# Side-chain replacements in a nanobody against a bacterial acetyltransferase

The target is a bacterial acetyltransferase, or possibly one domain of it: MVISIRRSRHEEGEELVAIWCRSVDATHDFLSAEYRAELEELVRSFLPEAPLWVAVNERDRPVGFMLLSGQHMDALFIDPDVRGCGVGRMLVKHALSMAPELTTNVNEQNEQAVGFYKKVGFKVTGRSEVDDLGKPYPLLNLAYVGDNADICTRRNSS

The starting binder is a nanobody (VHH) of 122 residues: AVQLQASGGGFVQPGGSLRLSCAASGFTFKRNLMGWFRQAPGKEREFVSAISPKGRLTYYADSVKGRFTISRDNSKNTVYLQMNSLRAEDTATYYCAAILQFGPEQSRVKYWGQGTQVTVSS

Computed backbone of the complex, before any changes:
Amino acid sequence: MVISIRRSRHEEGEELVAIWCRSVDATHDFLSAEYRAELEELVRSFLPEAPLWVAVNERDRPVGFMLLSGQHMDALFIDPDVRGCGVGRMLVKHALSMAPELTTNVNEQNEQAVGFYKKVGFKVTGRSEVDDLGKPYPLLNLAYVGDNADICTRRNSS
Amino acid sequence: AVQLQASGGGFVQPGGSLRLSCAASGFTFKRNLMGWFRQAPGKEREFVSAISPKGRLTYYADSVKGRFTISRDNSKNTVYLQMNSLRAEDTATYYCAAILQFGPEQSRVKYWGQGTQVTVSS
Repeated sequence: MVISIRRSRHEEGEELVAIWCRSVDATHDFLSAEYRAELEELVRSFLPEAPLWVAVNERDRPVGFMLLSGQHMDALFIDPDVRGCGVGRMLVKHALSMAPELTTNVNEQNEQAVGFYKKVGFKVTGRSEVDDLGKPYPLLNLAYVGDNADICTRRNSS
Repeated sequence: AVQLQASGGGFVQPGGSLRLSCAASGFTFKRNLMGWFRQAPGKEREFVSAISPKGRLTYYADSVKGRFTISRDNSKNTVYLQMNSLRAEDTATYYCAAILQFGPEQSRVKYWGQGTQVTVSS
């Protein structure tokens, strides 16, 4: 599968919301049904207008997206059907080409996402005990620090 | 042009009450998570409260739970903060905001309002 990265199109709003829904449903089953529905409505209201970077397959169909604002990546969502194909790493690499001092946030309890960011070259720079809405879900603040994205596997003796 | 105009601040004694209002225009108010933040002199801006687009879910910082009540009127494009049992530590500039929430760990203020000053002093 060949992946390329381009700007989103306004008409792709519904398709990008579908990726968001599948991604969140695969990774955030702890959300209440009511909150989950309200988040979808929020995302649906702005994704068609958002200046997203989109990963597309050979048929020009979206399989993931990210939102970059200055040096901060506000969002990164990957269709779960293409997990393990390197789409997340490609989107981060694209963001780094424009924002070399890249930052993002991740829930501390999402160990797989924390592991992903560390493998691609991020380090923890801060922590909040509550999220931005005051909920008791600690956040890690992350900053890209490496020219070497394989920090976890690098060893002096090997 | 997006506008968020906060009002209702003022000077009040400890134990008193104030009601803040924030009128919104230039975006689809009823589809947005709305919130209040505050910033005291010499401190970072901190979260106070938020309310979901339909008003069914409310969120509060621990420091204000039981004393503050957020509400909204989608027919008037307005969000409110009822502040009761005010304390000196509630003294701050209060800002309303439209919030983007991508998931539990990914949020960002999309639009900030102008601040309104609340001063609680004996």

Numbering runs sequentially along each chain and follows no antibody scheme. None of these binders has been made or assayed, so all structures and binding effects are predictions.

The site combines hydrophobic target residues, such as helical L39, L42 and F46, with polar ones on the strands, including H72, D74 and N105. Target loops add H28, L31, D132 and L133. The nanobody makes most of its starting contacts through CDR3, with support from CDR1, CDR2 and framework residue F47. Each variant is compared with the template, the best design up to that point.

## I99F and Q106R

Together, the CDR3 replacements I99F and Q106R are predicted to boost binding greatly. Binder Q106 rests against target A75, whereas R106 reaches target N105 and L139 and forms a salt bridge with target D132. Position 99 only grazes target L133 with either side chain. The new charge pair is a plausible source of the gain, although neither replacement is tried alone. Both are carried forward in the new template.

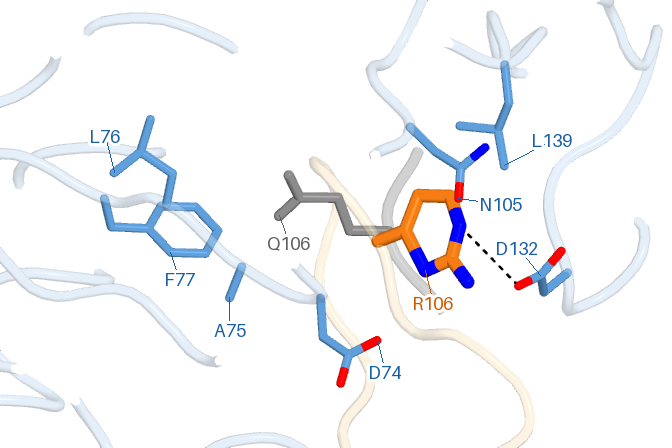
Q106R, with the old side chain in gray, the new one in orange, and target residues including A75, N105, D132 and L139 in blue. Only one of the repeated predictions is pictured each time, with dashes for its possible hydrogen bonds; some don't hold up in repeat predictions, and the text doesn't count them.

## P53L

With P53L in CDR2, predicted affinity decreases. The proline lightly touches target L42 and S45, and the leucine finds no lasting partner. Proline restricts the backbone, so its value here may lie in shaping the loop. The template keeps P53.

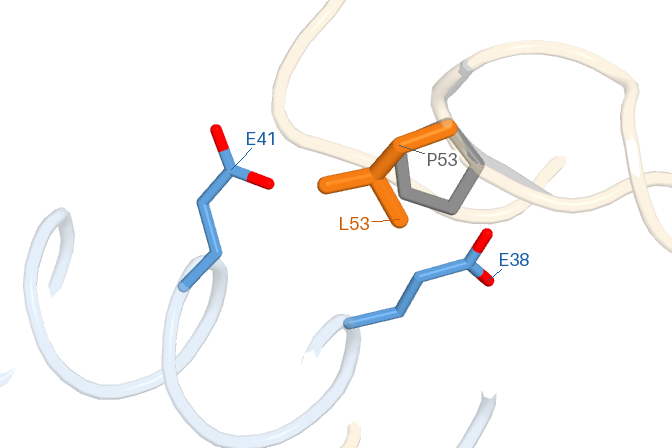
P53L near target E38 and E41, with the old binder overlaid on the new pose.

## P53L and L100F

Combining P53L with L100F in CDR3 is also predicted to diminish binding. This time L53 settles against target S45, while F100 keeps the leucine's contact with target F46 and adds target L67. These extra contacts do not explain the loss. Since P53L is unfavorable alone, the ring at 100 cannot be judged separately. Neither is kept.

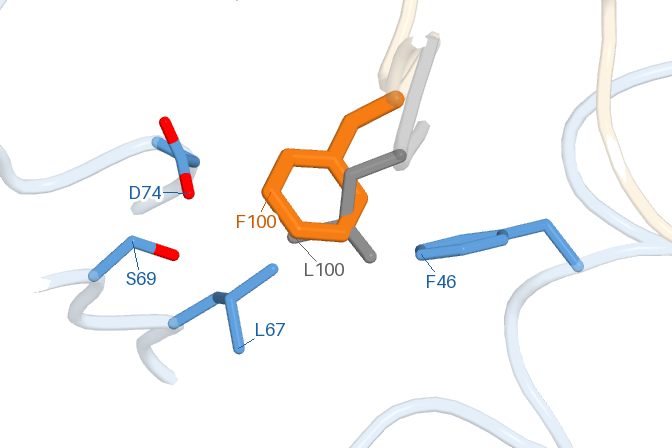
L100F beside target F46, L67, S69 and D74.

## F102L

F102L in CDR3 leaves predicted affinity about the same. In this template, F102 only skims target V43 and F46. The leucine lies against target F46, L67 and A75, and its backbone hydrogen-bonds to target W20. An aliphatic side chain appears to serve this hydrophobic patch as well as a ring, and the template stays as it is.

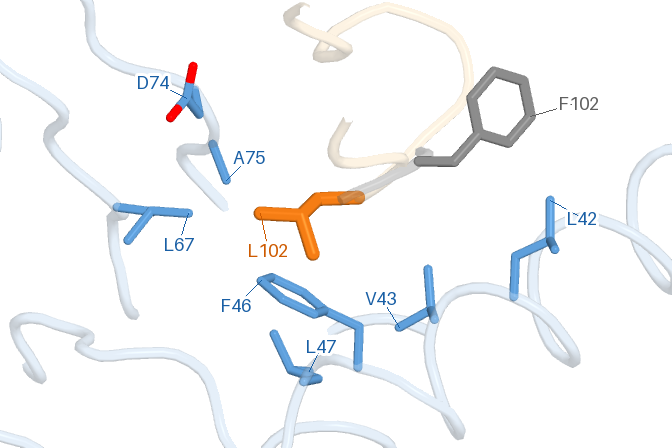
F102L among target V43, F46, L67 and A75.

## S107D

Predicted affinity decreases sharply with S107D in CDR3. The serine makes a glancing contact with target D132, but with aspartate the binder cannot be placed reliably on the target. Repulsion between neighboring carboxylates is a reasonable inference, though the uncertain structure cannot confirm it. S107 stays.

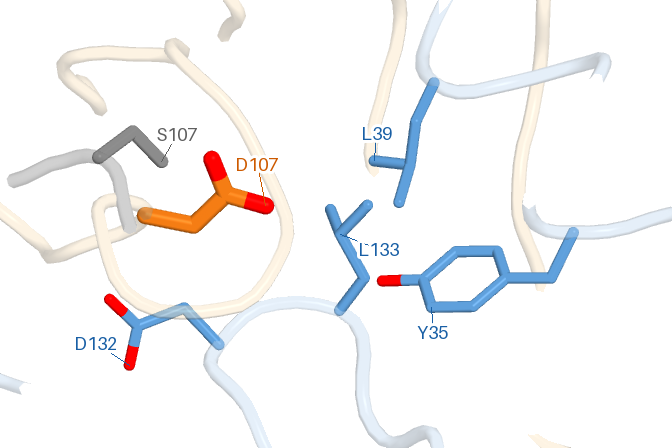
S107D with target Y35, L39, D132 and L133.

## Y59P and P104Y

Y59P in CDR2 and P104Y in CDR3 are jointly predicted to diminish binding severely. In the template, Y59 hydrogen-bonds to target E38 and leans on target L133 and K135. P104 nestles among target H28, L31 and L39, with a backbone hydrogen bond to target N107.

The variant has no trustworthy binding geometry. Proline cannot reproduce the tyrosine's reach, and tyrosine may be too large for the space at 104. Either could account for the loss, and both are dropped.

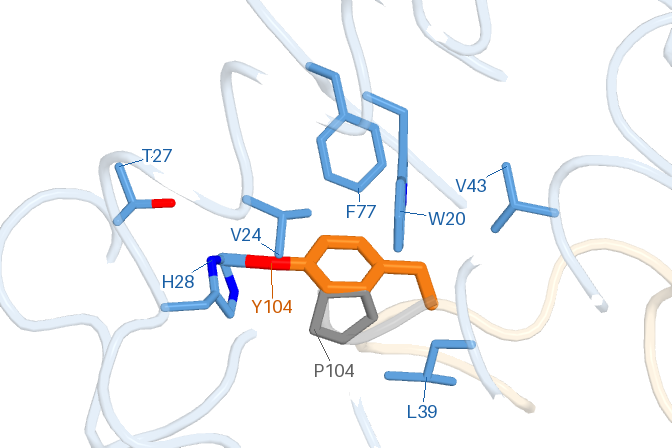
P104Y with target W20, V24, H28 and L39.

## Y59W and S107G

Y59W with S107G makes little difference to predicted binding. Like the tyrosine, W59 hydrogen-bonds to target E38 and touches target L133, though it lies against target L42 in place of K135. G107 brushes target D132 much as the serine does. An aromatic hydrogen-bond donor at 59 and a small residue at 107 seem acceptable, unless opposing effects cancel. The template is unchanged.

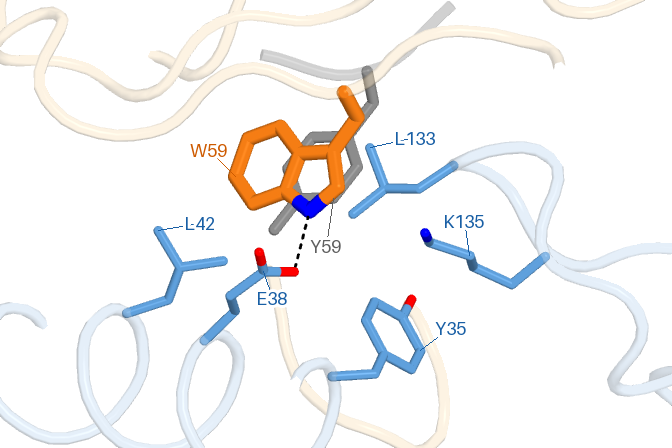
Y59W among target Y35, E38, L42, L133 and K135.

## R31Q and Y59M

A large decrease in predicted affinity follows from R31Q in CDR1 together with Y59M. Binder R31 forms a salt bridge with target E49, while neutral Q31 merely grazes target F46. M59 fits against target Y35, E38, L42 and L133 but lacks the tyrosine's hydrogen bond to E38. Each replacement removes a polar interaction, so the cost cannot be assigned to just one. Neither is retained.

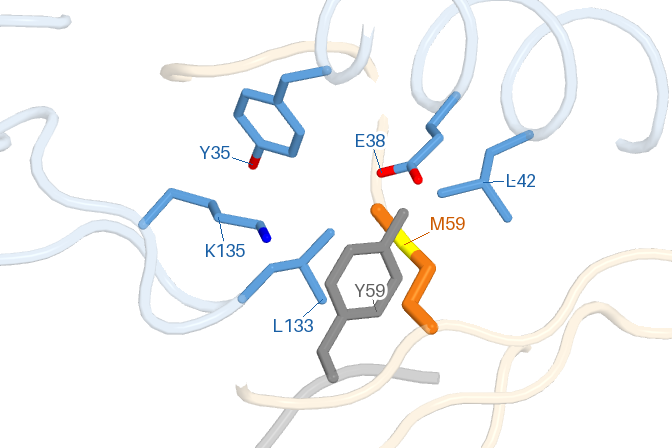
Y59M with target Y35, E38, L42 and L133.

## L33P

L33P in CDR1 is predicted to diminish binding. The leucine contacts target L42, and the proline contacts target F46 instead. Losing the leucine's hydrophobic fit may matter, as may the constraint that proline puts on the backbone. The template keeps L33.

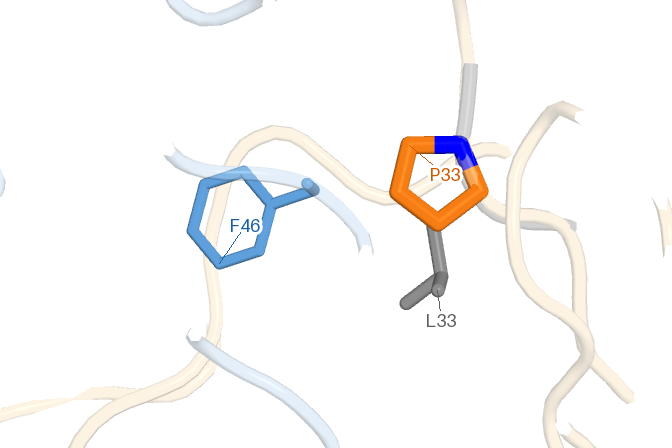
L33P near target F46, with the old binder superimposed on the new pose.

## L57K and Y59R

When CDR2 takes both L57K and Y59R, predicted affinity decreases steeply. L57 ordinarily lies across target E38 and L42, and Y59 hydrogen-bonds to that same glutamate. Positive charges might seem suited to an acidic neighbor, yet no dependable complex emerges. This surface probably needs the nonpolar bulk of the original residues, which both stay.

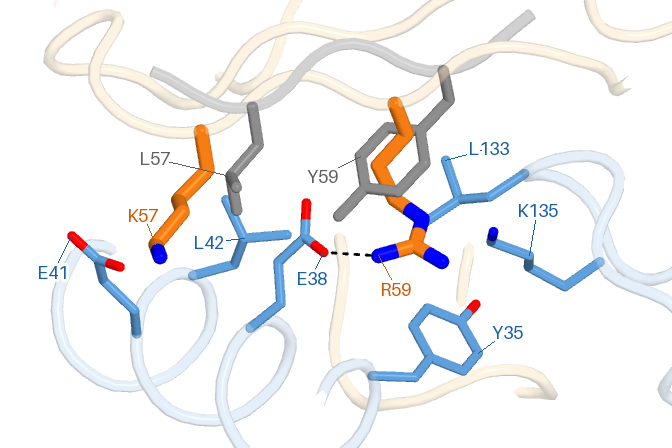
L57K and Y59R with target E38, E41, L42, L133 and K135.

## Q101V

Predicted binding holds roughly steady with Q101V in CDR3. The glutamine has only a marginal contact with target F46, while the valine sits against target L42. The new hydrophobic contact brings no clear benefit, suggesting a tolerant position. Q101 remains in the template.

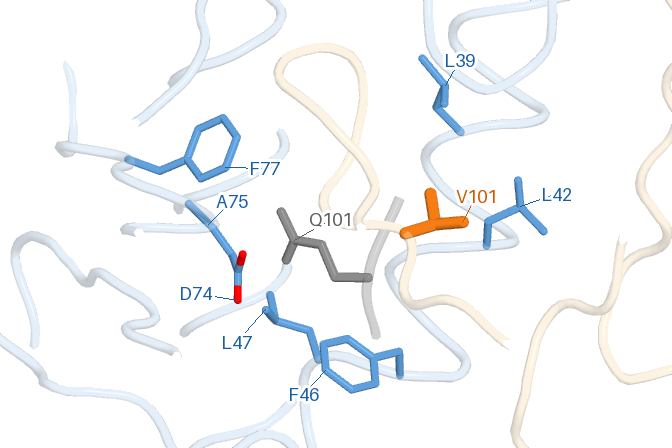
Q101V near target L39, L42 and F46.

## R106N

R106N in CDR3 produces a large increase in predicted affinity. The arginine's salt bridge with target D132 disappears. In its place, N106 hydrogen-bonds to target H72 and to both the side chain and backbone of target N105, while resting against target D74. Next door, binder E105 gains contacts with target N105 and V106, although binder P104 loses its backbone bond to target N107.

A short amide can both donate and accept hydrogen bonds, and it has less flexibility to lose than arginine. That may suit these polar strands better than a long, charged side chain. This variant, with F99 and N106, becomes the template.

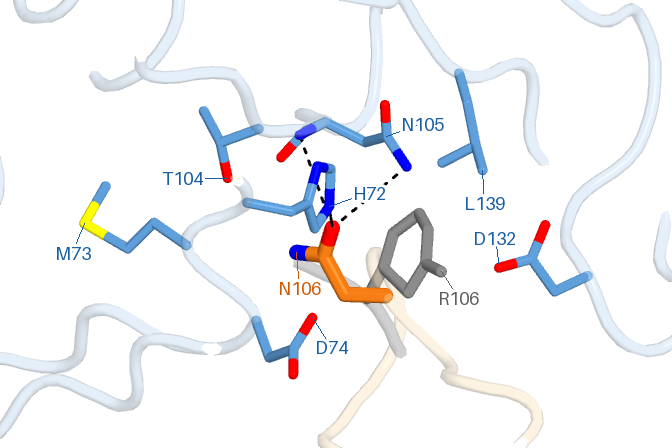
R106N among target H72, D74, N105 and D132.

## P104V

P104V is predicted to diminish binding substantially. The valine keeps the proline's contacts with target H28, L31 and L39 and adds target V24. Its neighbors fare less well: binder Q101 loses contact with target L133, F102 with target D74, and E105 no longer presses against target H28. Proline may hold CDR3 in a shape that serves the surrounding residues, and it is retained.

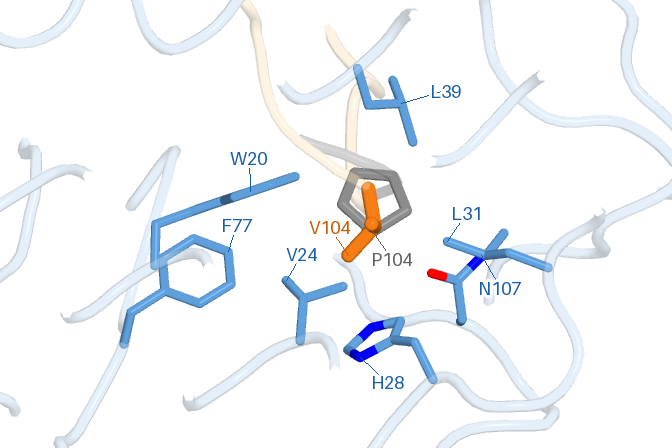
P104V among target V24, H28, L31 and L39.

## N106S

Predicted affinity decreases with N106S. The serine stays against target D74 and hydrogen-bonds to its backbone, but the asparagine's bonds to target H72 and N105 are gone. Serine is probably too short to span those partners, so being small and polar seems insufficient. N106 stays.

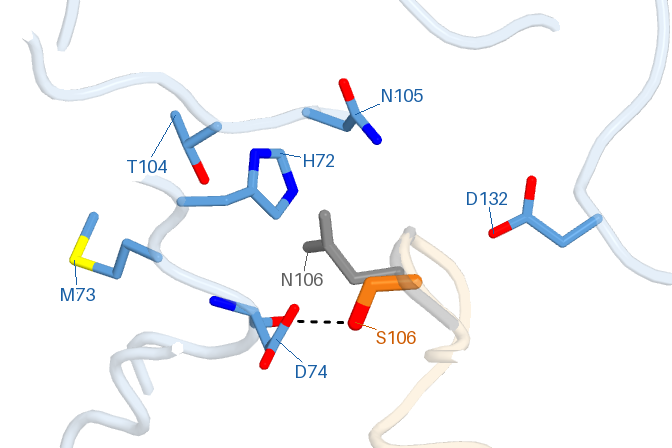
N106S beside target H72, D74 and N105.

## E105G and N106T

The pair E105G and N106T is predicted to diminish binding greatly. Binder E105 hydrogen-bonds to target H28 and lies along target N105, V106, N107 and L139, whereas glycine offers only a backbone bond to target N107. T106 touches target D74, A75 and F77 without the asparagine's hydrogen bonds. Both losses could contribute, and neither replacement is adopted.

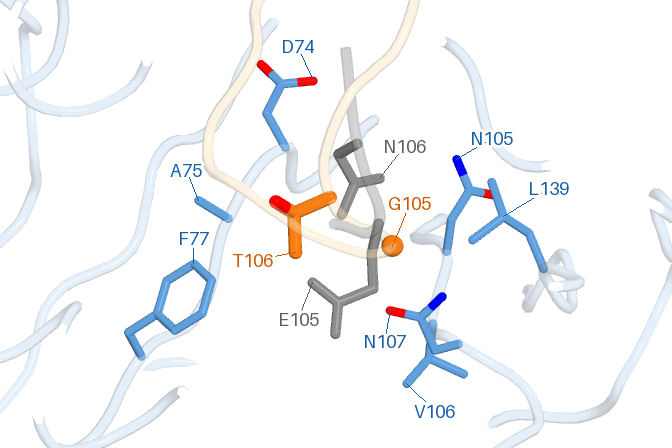
E105G and N106T with target D74, A75, F77, N105 and N107.

## R31I and F102N

With R31I and F102N, predicted affinity decreases markedly. I31 still touches target E49 but cannot form the arginine's salt bridge. N102 preserves the backbone bond to target W20 and the contact with target F46, but gives up those that F102 makes in this template with target L67 and D74. Binder N106 also loses hydrogen bonds. The missing charge, a polar amide on a hydrophobic patch, or both may be responsible. The template stands.

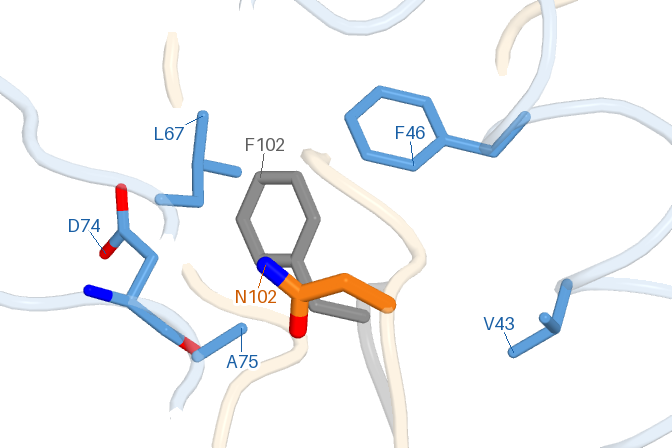
F102N among target F46, L67, D74 and A75.

## L33V and S107T

L33V and S107T together are predicted to diminish binding by a wide margin. The shorter V33 scarcely reaches target L42, which the leucine contacts fully. In this template, S107 hydrogen-bonds to target D132 through both side chain and backbone, while T107 touches it without those bonds. Branching close to the backbone may spoil the fit at either position, and both replacements are discarded.

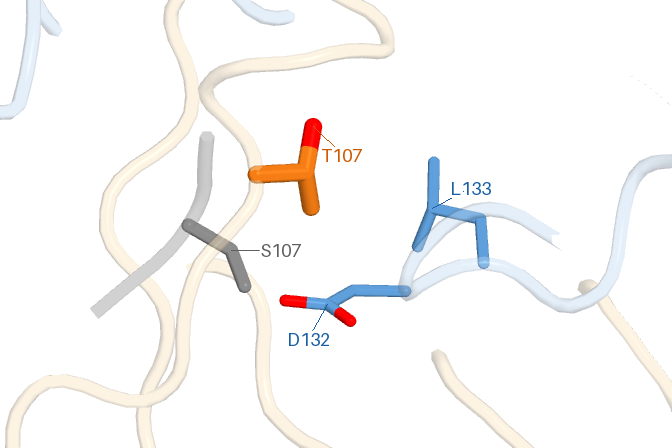
S107T beside target D132 and L133.

## The resulting design

The best design overall is the R106N variant, which differs from the start by I99F and Q106N. Its predicted affinity is far higher than the starting nanobody's, and its interface is modelled with confidence.

Its sequence is: AVQLQASGGGFVQPGGSLRLSCAASGFTFKRNLMGWFRQAPGKEREFVSAISPKGRLTYYADSVKGRFTISRDNSKNTVYLQMNSLRAEDTATYYCAAFLQFGPENSRVKYWGQGTQVTVSS

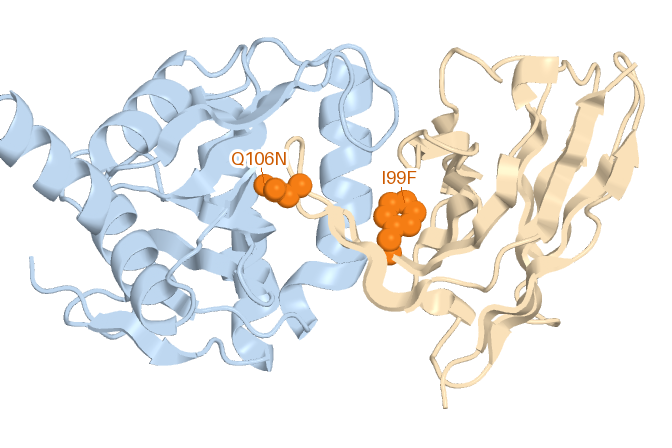
The whole complex, with the target in pale blue, the binder in pale orange, and the side chains from I99F and Q106N as orange spheres.

## What this target wants from a binder

The predictions favor an interface carried mainly by CDR3. The clearest preference is for asparagine at binder position 106, linking target H72 and N105, where it outperforms both arginine and serine. They also favor proline at 104, against target H28, L31 and L39, and a small, uncharged residue at 107 beside target D132. Position 102 accepts hydrophobic phenylalanine or leucine near target F46, and 101 accepts glutamine or valine. The best design also has F99, L100 and E105, though their separate contributions are unresolved.

Outside CDR3, the predictions favor proline at binder position 53 and leucine at 33 against target L42. Paired replacements suggest, less firmly, arginine at 31 for target E49, leucine at 57, and an aromatic hydrogen-bond donor at 59 for target E38.

The same predictions argue against an acid at binder position 107, positive charges at both 57 and 59, and adding or removing proline at the positions tried. Extra contact alone is a poor guide: the favored design appears to preserve loop shape, cover hydrophobic patches and place polar side chains at the distance their partners require.